The target is a putative 4-hydroxy-4-methyl-2-oxoglutarate aldolase.

Target sequence: MTQDNVRVNTTWKRVDEHVLEQFRTHSVANLGDALDRLNIVDGGIAPIWNGAKAVGTALPVLTVAGDNKAVIAALEHIRPGDFLVINAFGYDGRAIIGDNLAQRFAVHGAVGAVVDGYVRDAAIIEQLRVPVFARGLTPAGPFKNGPGTIGEPVAIGGVVVNPGDIVAADGDGVIVIPPERADEALRAVEEIVAREAALDAEVEALRTKASR

Starting minibinder sequence: MTPVQRLREASEKAFMEAGDAVYAEYGDDDNEGLTPEQREEIADKIAPVLAGFYEADEIINALERAEQ

Backbone model:
Amino acid sequence: MTQDNVRVNTTWKRVDEHVLEQFRTHSVANLGDALDRLNIVDGGIAPIWNGAKAVGTALPVLTVAGDNKAVIAALEHIRPGDFLVINAFGYDGRAIIGDNLAQRFAVHGAVGAVVDGYVRDAAIIEQLRVPVFARGLTPAGPFKNGPGTIGEPVAIGGVVVNPGDIVAADGDGVIVIPPERADEALRAVEEIVAREAALDAEVEALRTKASR
Amino acid sequence: MTPVQRLREASEKAFMEAGDAVYAEYGDDDNEGLTPEQREEIADKIAPVLAGFYEADEIINALERAEQ
């Protein structure tokens, strides 16, 4: 009898929702500045519809290029607040997520998916407002043979993503934040926000002066 | 577990079960064999489930903040 060829690791911890909530008010650009622009996923991975954004806890998935057996299997391991982070090796020949999987991830509480690879059904995914970030779109569906892993580190766009990492994504891109740096990142981003607010107030004062 | 945490767990389970029931009507493989009409019908049924989940999540987040 053949063995199941998707290895699952459940020995890691998710980030508490109250921590994730604190990150949801900040742009990826500001978070990137707060962390010295390290851990920014390469810009080839971008939202598939305008306005997609999400913050969650990384549930990493590794799949063979052009295959989604491990991605389907991840449905049983999603918990609310998870951000699927899928390394499909950037392969553009077959989509590994379409509208059905994206919806099912969301119904199980996933905040979205980041895919180092290609996806399909962007119009329906946008209609349902499920956040998906990918290298592009292709209409061809995947094989379902495996192998793969769930809950183990993956690389996404040049960044190592460990299970349990904080993942924040918006129109500018994707950043990965180790949980042990969460407090540092939040403090630093609030300093950036305060500086920008002070600059905006200065600009407004000049504009009001100029219009007299 | 606090009463608000119990409510969160119950809400998450309820919306997940409602969504899964939609997929059970069509076979549960990832779009294999579904027509464009069936995919649109599923999306139309899922949209209110997701909207309801997001609204409940906002309310529950507000309740958790009030407990702090």
């Amino acid at each position: 009898m053949t063995q199941d060829n998707v290895r699952v690791n459940t020995t890691w911890k998710r980030v508490d929702e109250h921590v994730l909530e604190q990150f949801r008010t900040h742009s990826v650009a500001n978070l990137g500045d707060a962390l010295d622009r390290l851990n920014i996923v390469d810009g080839g991975i971008a939202p598939i519809w305008n306005g997609a954004k999400a913050v969650g806890t990384a549930l990493p998935v590794l799949t063979v290029a052009g295959d989604n057996k491990a991605v389907i299997a991840a449905l049983e391991h999603i918990r609310p607040g998870d951000f699927l982070v899928i390394n499909a090796f950037g392969y553009d020949g077959r989509a590994i997520i379409g509208d059905n999987l994206a919806q099912r991830f969301a119904v199980h509480g996933a905040v979205g998916a980041v895919v180092d690879g290609y996806v399909r059904d962007a119009a329906i995914i946008e209609q349902l407002r499920v956040p998906v970030f990918a290298r592009g779109l292709t209409p061809a569906g995947p094989f379902k043979n495996g192998p793969g892993t769930i809950g183990e580190p993956v690389a996404i766009g040049g960044v190592v993503v460990n299970p349990g990492d904080i993942v924040a994504a918006d129109g500018d891109g994707v950043i990965v934040i180790p949980p042990e740096r969460a407090d540092e990142a939040l403090r630093a981003v609030e300093e950036i926000v305060a500086r920008e607010a002070a600059l905006d107030a200065e600009v407004e004062a000049l504009r009001t002066k100029a219009s007299r | 577990m606090t009463p608000v945490q119990r409510l969160r767990e119950a809400s998450e389970k309820a919306f997940m079960e409602a969504g899964d029931a939609v997929y059970a009507e069509y076979g549960d493989d990832d779009n294999e064999g579904l027509t464009p009409e069936q995919r649109e019908e599923i999306a139309d049924k899922i949209a209110p489930v997701l909207a309801g989940f997001y609204e409940a999540d906002e309310i529950i987040n507000a309740l958790e903040r009030a407990e702090q």

All structures and binding outcomes described here are computational predictions, and none comes from an assay.

The first trial makes the change Arg39Ile in the binder's second helix. All told, the variant is predicted to bind far more weakly than the starting design, which remains the parent sequence. Arg39 forms salt bridges with the target's Asp99 and Asp121, whereas the isoleucine variant cannot be placed reliably on the target. A short hydrocarbon side chain probably leaves these carboxylates without the positive partner they need.

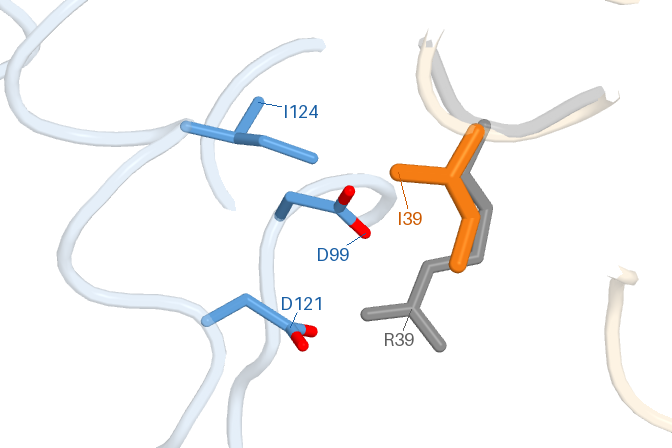
Arg39Ile is laid onto the parent's pose, with the old side chain in gray, the new one in orange and target residues Asp99, Asp121 and Ile124 in blue. Each close-up shows one of several predicted models, with close polar atoms joined by dashes; a bond that most other predictions lack is treated as absent in the text.

Tyr23Glu, in the first helix, is assessed next, and its computed binding is much weaker than that of the parent sequence. The tyrosine lies against the target's Gln103 and Arg104 and hydrogen bonds to Gln103. With glutamate, no dependable binding geometry emerges, suggesting that a negative charge cannot replace the ring's broad surface, even beside an arginine.

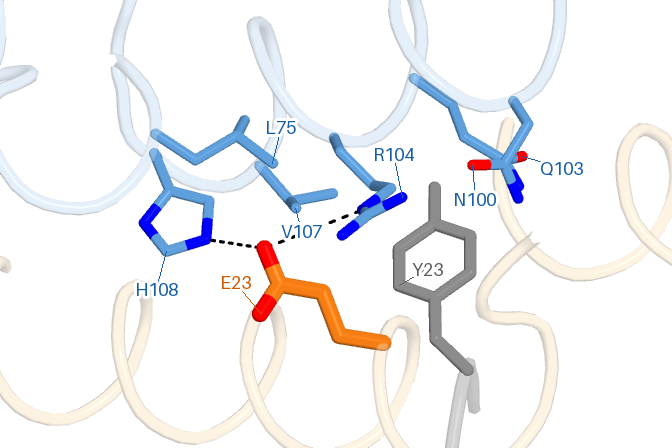
Tyr23Glu is shown with target residues including Gln103, Arg104 and Val107.

The Ala43Leu variant is expected to show far weaker binding than the parent sequence. Ala43, in the second helix, only grazes the target's Gln103, Ile124, Gln127 and Leu128, and leucine leaves the binder's placement uncertain. The space between these residues may be too shallow for a larger side chain.

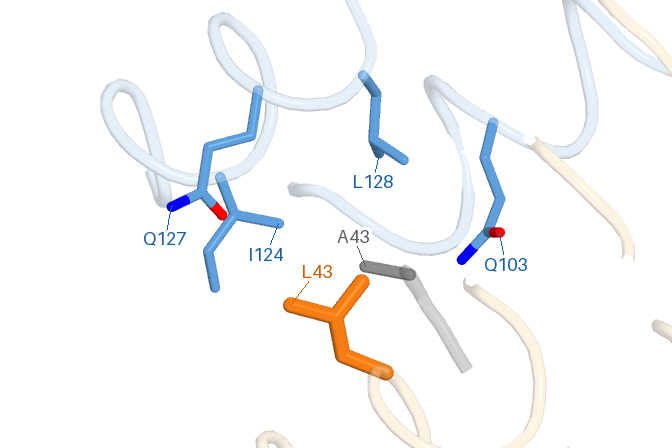
Ala43Leu is shown among target residues Gln103, Ile124, Gln127 and Leu128.

With Asp20Ser, the design is predicted to bind the target much more weakly. Asp20, in the first helix, rests against the target's His108 and hydrogen bonds to it, but the serine variant yields no convincing complex. Serine can also form hydrogen bonds, yet it may lack the reach or charge that suits this histidine.

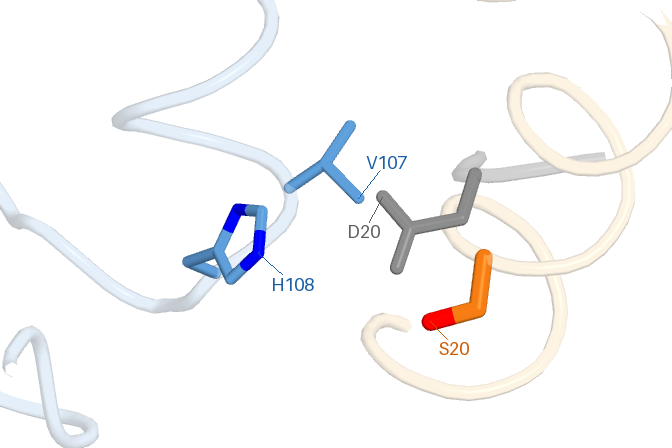
Asp20Ser is shown beside target residues Val107 and His108.

For Ala43Leu+Asn61Asp, modelled binding falls far below that of the parent sequence, and the arrangement of the complex is unresolved. In the parent, Ala43 sits lightly against the target, while Asn61, further along the second helix, hydrogen bonds to the target's Glu21. An aspartate could repel that glutamate, but Ala43Leu is already severely harmful alone, so the cost of Asn61Asp is unknown.

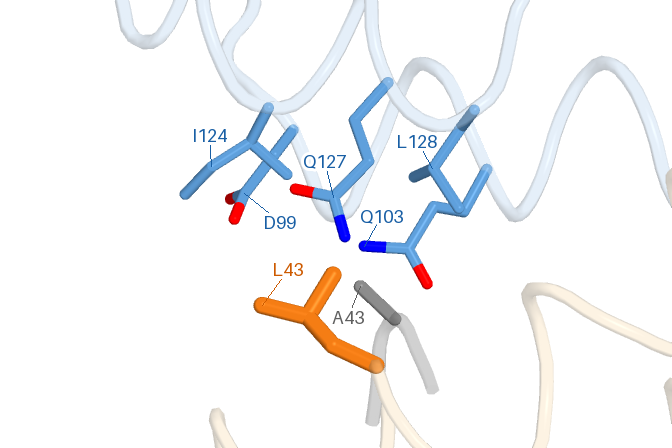
Ala43Leu is shown with target residues Asp99, Gln103, Ile124, Gln127 and Leu128.

The Met16Lys variant is expected to show weaker binding than the parent sequence. Met16, a helical turn from the binder's Asp20, leans on the target's His108, and no trustworthy placement is found with lysine. Both side chains are long and flexible, so the likely difficulty is a charged tip where a nonpolar one meets the histidine ring.

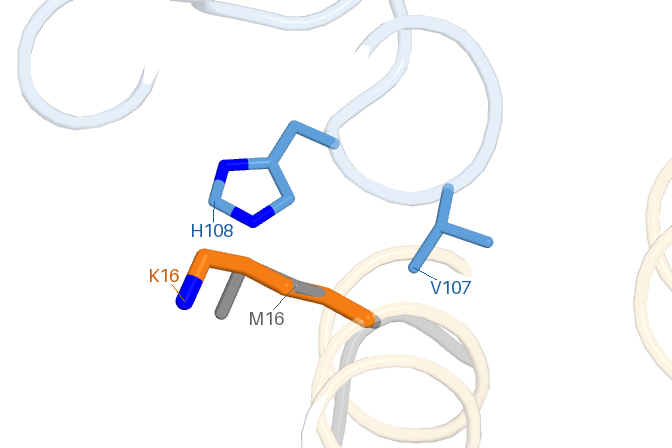
Met16Lys is shown near target residues Val107 and His108.

The next trial introduces Tyr23Phe. All told, this variant is predicted to bind far more strongly, and it becomes the parent sequence. Removing the hydroxyl gives up the hydrogen bond to the target's Gln103, but the ring stays against Gln103 and Arg104 and now also meets the target's Val107. Elsewhere, the binder's Asp30 loses its contacts with target residues Ile72, Leu101 and Lys144. A gain despite these losses suggests that the site prefers a wholly nonpolar ring, perhaps because the hydrogen bond does not repay the cost of taking the hydroxyl out of water.

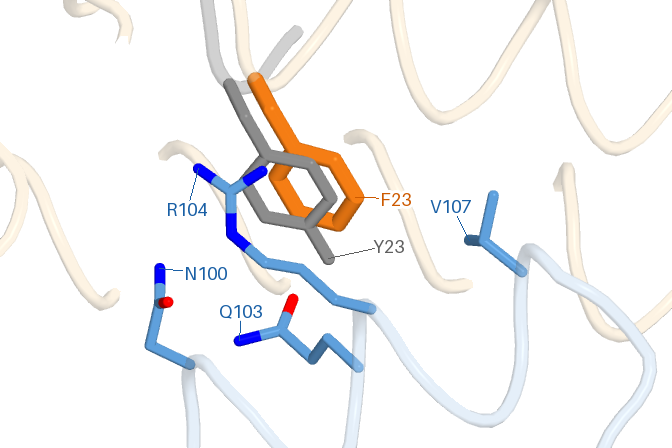
Tyr23Phe is shown with target residues Asn100, Gln103, Arg104 and Val107.

When Glu32Leu+Arg39Val is assessed, its computed binding is far weaker than that of the new parent sequence. Glu32, in the binder's loop, pairs with the target's Lys144, as Arg39 does with the target's Asp99 and Asp121. Neither replacement can form a salt bridge, and the variant has no well-defined position on the target. By analogy with Arg39Ile, losing the arginine may be explanation enough, although the changes are not separated here.

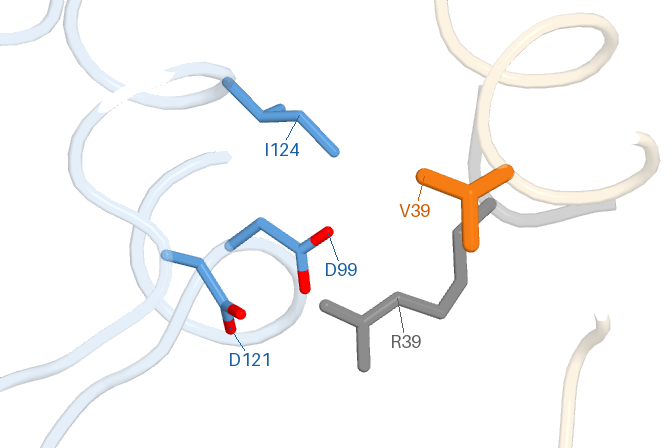
Arg39Val is laid onto the parent's pose beside target residues Asp99, Asp121 and Ile124.

Phe23Asp is expected to give much weaker binding than the parent sequence. The aspartate forms a salt bridge with the target's Arg104 and a hydrogen bond to its His108, but the ring's packing against target residues Gln103 and Val107 disappears. The interface also shifts: the binder's Val22 and Tyr26 gain contacts, while its Met16 and Asp20 let go of His108. As with glutamate at this position, an acid appears to be a poor substitute for aromatic packing.

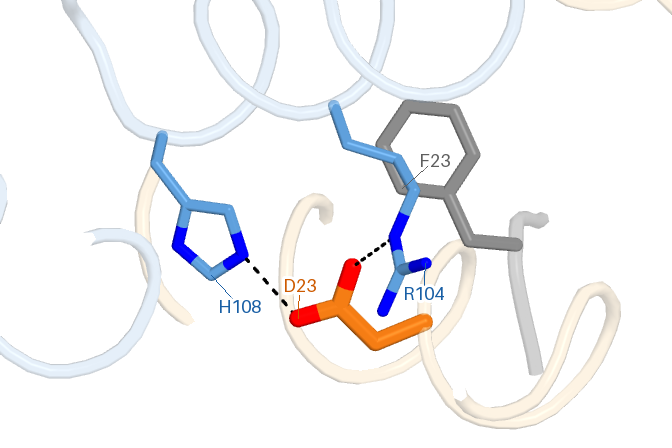
Phe23Asp is shown near target residues Arg104 and His108, with the old binder laid onto the new pose.

The Phe53Gln variant is predicted to bind the target more strongly, and the change is carried forward. Phe53, in the second helix, merely brushes the target's Gly109, whereas glutamine hydrogen bonds to the backbone of the target's Ala106 and Val107. The salt bridge from binder Asp30 to target Lys144 also returns. Backbone groups near the end of a helix often lack partners, which may explain why an amide serves better here than a ring.

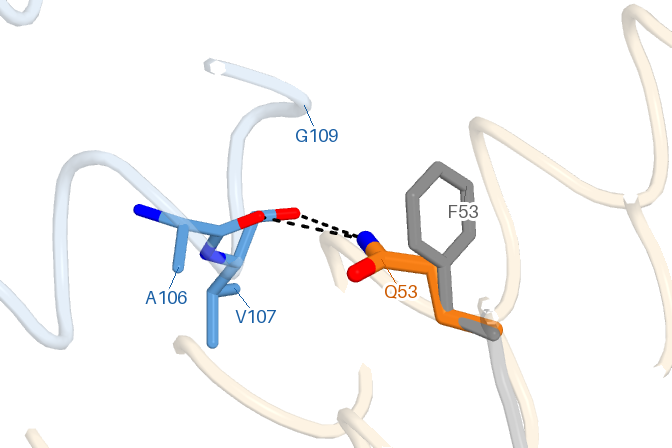
Phe53Gln is shown beside target residues Ala106, Val107 and Gly109.

Glu40Gln+Asp57Lys alters the second helix, and its modelled binding is stronger than that of the parent sequence, so both changes are kept. Glu40 hardly engages the target, while Gln40 hydrogen bonds to the target's Gln127. Asp57 has no stable partner, while Lys57 lies against the target's Glu17 and forms a salt bridge with it, despite the target's positive Arg24 nearby. The binder's Asp44 and Asn61 also gain hydrogen bonds to Gln127 and Glu17, respectively. Better polar pairing plausibly underlies the gain, but neither change can be credited alone.

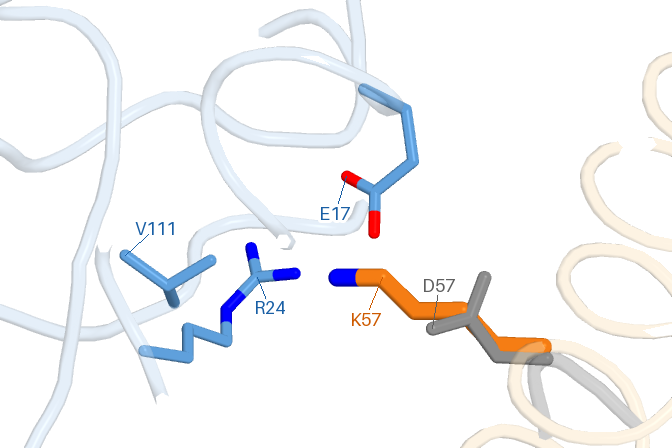
Asp57Lys is shown with target residues Glu17, Arg24 and Val111.

The Glu12Asp variant is expected to show binding on par with the parent sequence and is not adopted. Either acid at this first-helix position rests on the target's Pro80, so the contact seems to tolerate a shorter side chain.

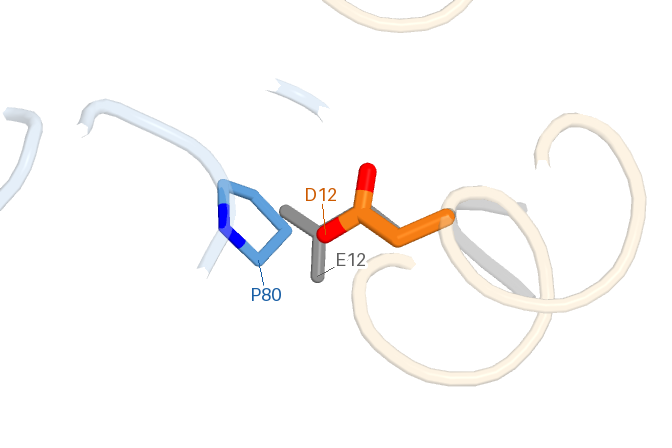
Glu12Asp is shown next to target residue Pro80.

With Arg8Glu+Ala43Gly, the design is predicted to bind far more weakly. Arg8, in the first helix, lies against the target's Glu17, whereas glutamate makes no lasting contact. Ala43 by now packs against the target's Leu128, which glycine only skims. The binder's Asp44 and Asn61 also lose their hydrogen bonds to the target's Gln127 and Glu17. Charge repulsion, lost packing and a helix loosened by glycine could each contribute.

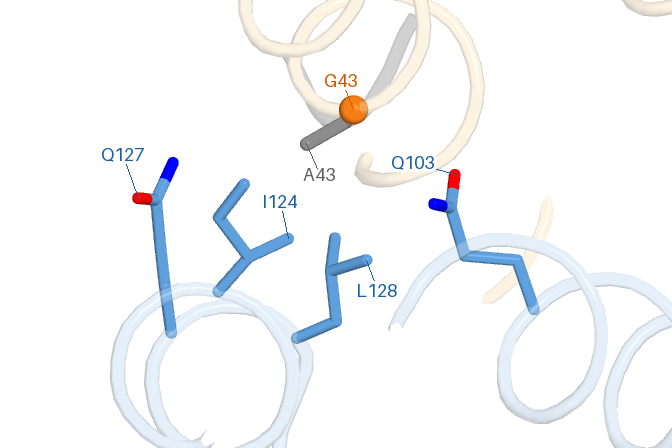
Ala43Gly is shown among target residues Gln103, Ile124, Gln127 and Leu128.

For Asp30Ser+Lys57Leu, computed binding is about level with that of the parent sequence, which is retained. In the binder's loop, Ser30 scarcely reaches the target's Asn100, and the salt bridges from positions 30 and 32 to the target's Lys144 are lost. Leu57 still touches the target's Glu17, giving up the salt bridge but also removing a positive charge near the target's Arg24. These bridges may be worth little, or losses and gains may cancel.

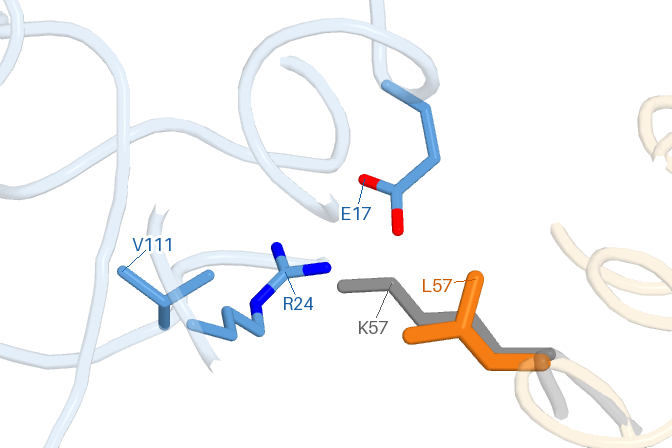
Lys57Leu is shown with target residues Glu17, Arg24 and Val111.

Asp28Pro is expected to leave binding much as it is, and the parent sequence stands. Asp28, in the loop, has only a glancing contact with the target's Arg104, and proline has no persistent one, although the binder's Arg65 gains packing against the target's Glu21. Position 28 appears peripheral in this parent.

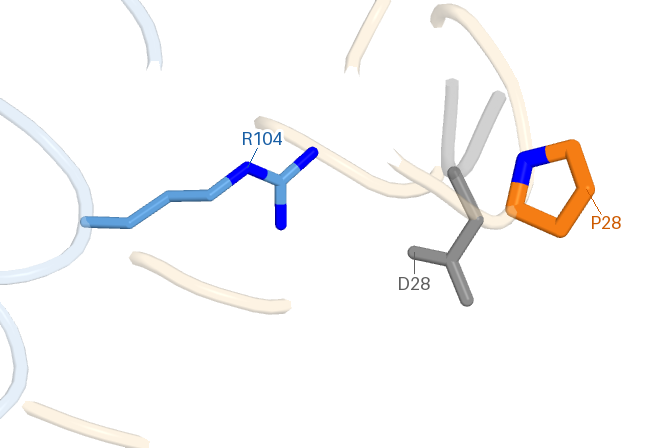
Asp28Pro is shown near target residue Arg104.

All told, the Asp30Glu+Arg39Lys variant is predicted to bind about as well as the parent sequence and is not carried forward. Glu30 trades the salt bridge with the target's Lys144 for packing against its Ile72. Lys39 preserves the bridges to the target's Asp99 and Asp121. Set beside the isoleucine and valine variants, this suggests that position 39 needs a long, positive side chain, which need not be arginine.

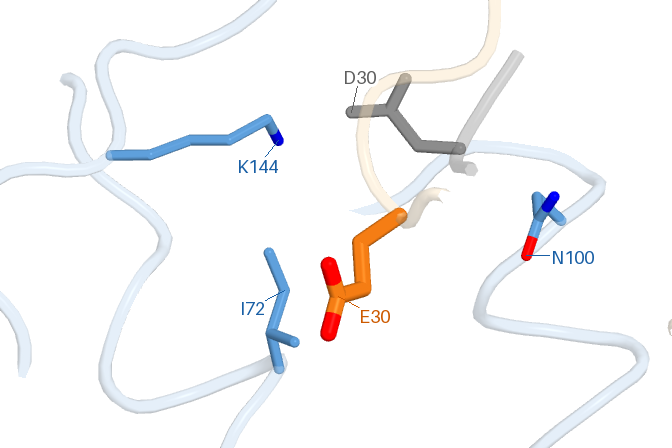
Asp30Glu is shown with target residues Ile72, Asn100 and Lys144.

Glu12Phe+Gln53Ala is assessed next, and its modelled binding is on par with that of the parent sequence, which stays in place. Phe12 keeps the contact with the target's Pro80 and extends to its His108 and Gly109, while the binder's Met16 gains contact with target Val107. Ala53, however, loses the hydrogen bonds to the target's backbone. Added packing may offset the lost bonds, though neither change is tested alone.

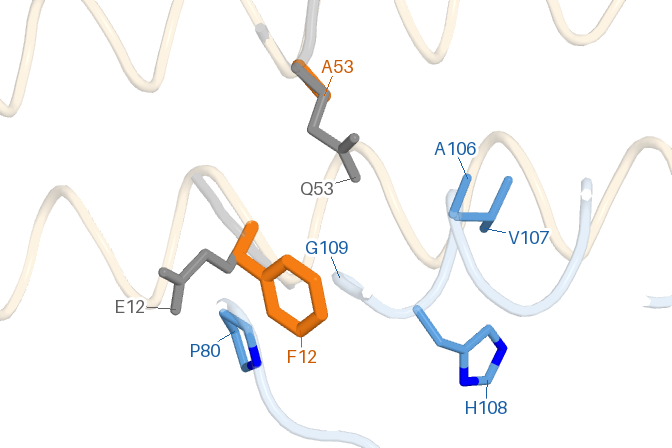
Glu12Phe+Gln53Ala is shown with target residues Pro80, Ala106, Val107, His108 and Gly109.

The best design of the series carries Tyr23Phe+Glu40Gln+Phe53Gln+Asp57Lys. It is predicted to bind far more strongly than the starting design, and its interface is modelled with confidence.

Final sequence: MTPVQRLREASEKAFMEAGDAVFAEYGDDDNEGLTPEQRQEIADKIAPVLAGQYEAKEIINALERAEQ

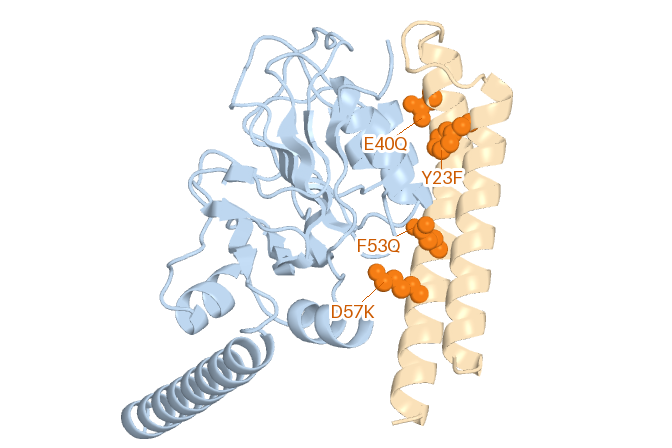
The whole final complex is shown with the target in pale blue, the binder in pale orange and the side chains that differ from the start as orange spheres.

Against this target, the predictions favor a binder with a nonpolar aromatic ring at position 23, facing the target's Gln103, Arg104 and Val107, and a long positive side chain at position 39, facing its Asp99 and Asp121. They also favor keeping the binder's Met16 and Asp20 against the target's His108, and alanine at position 43 beside its Leu128. Around these anchors, polar partners are preferred: Gln53 for the target backbone at Ala106 and Val107, and Gln40 and Lys57, supported only as a pair, for the target's Gln127 and Glu17.

Binder positions 12, 28 and 30 appear more tolerant, although some of that evidence comes from combined changes. The predictions argue against an acid at position 23, a short hydrophobic residue at 39, leucine at 43, serine at 20, lysine at 16, and the combination of glutamate at 8 with glycine at 43.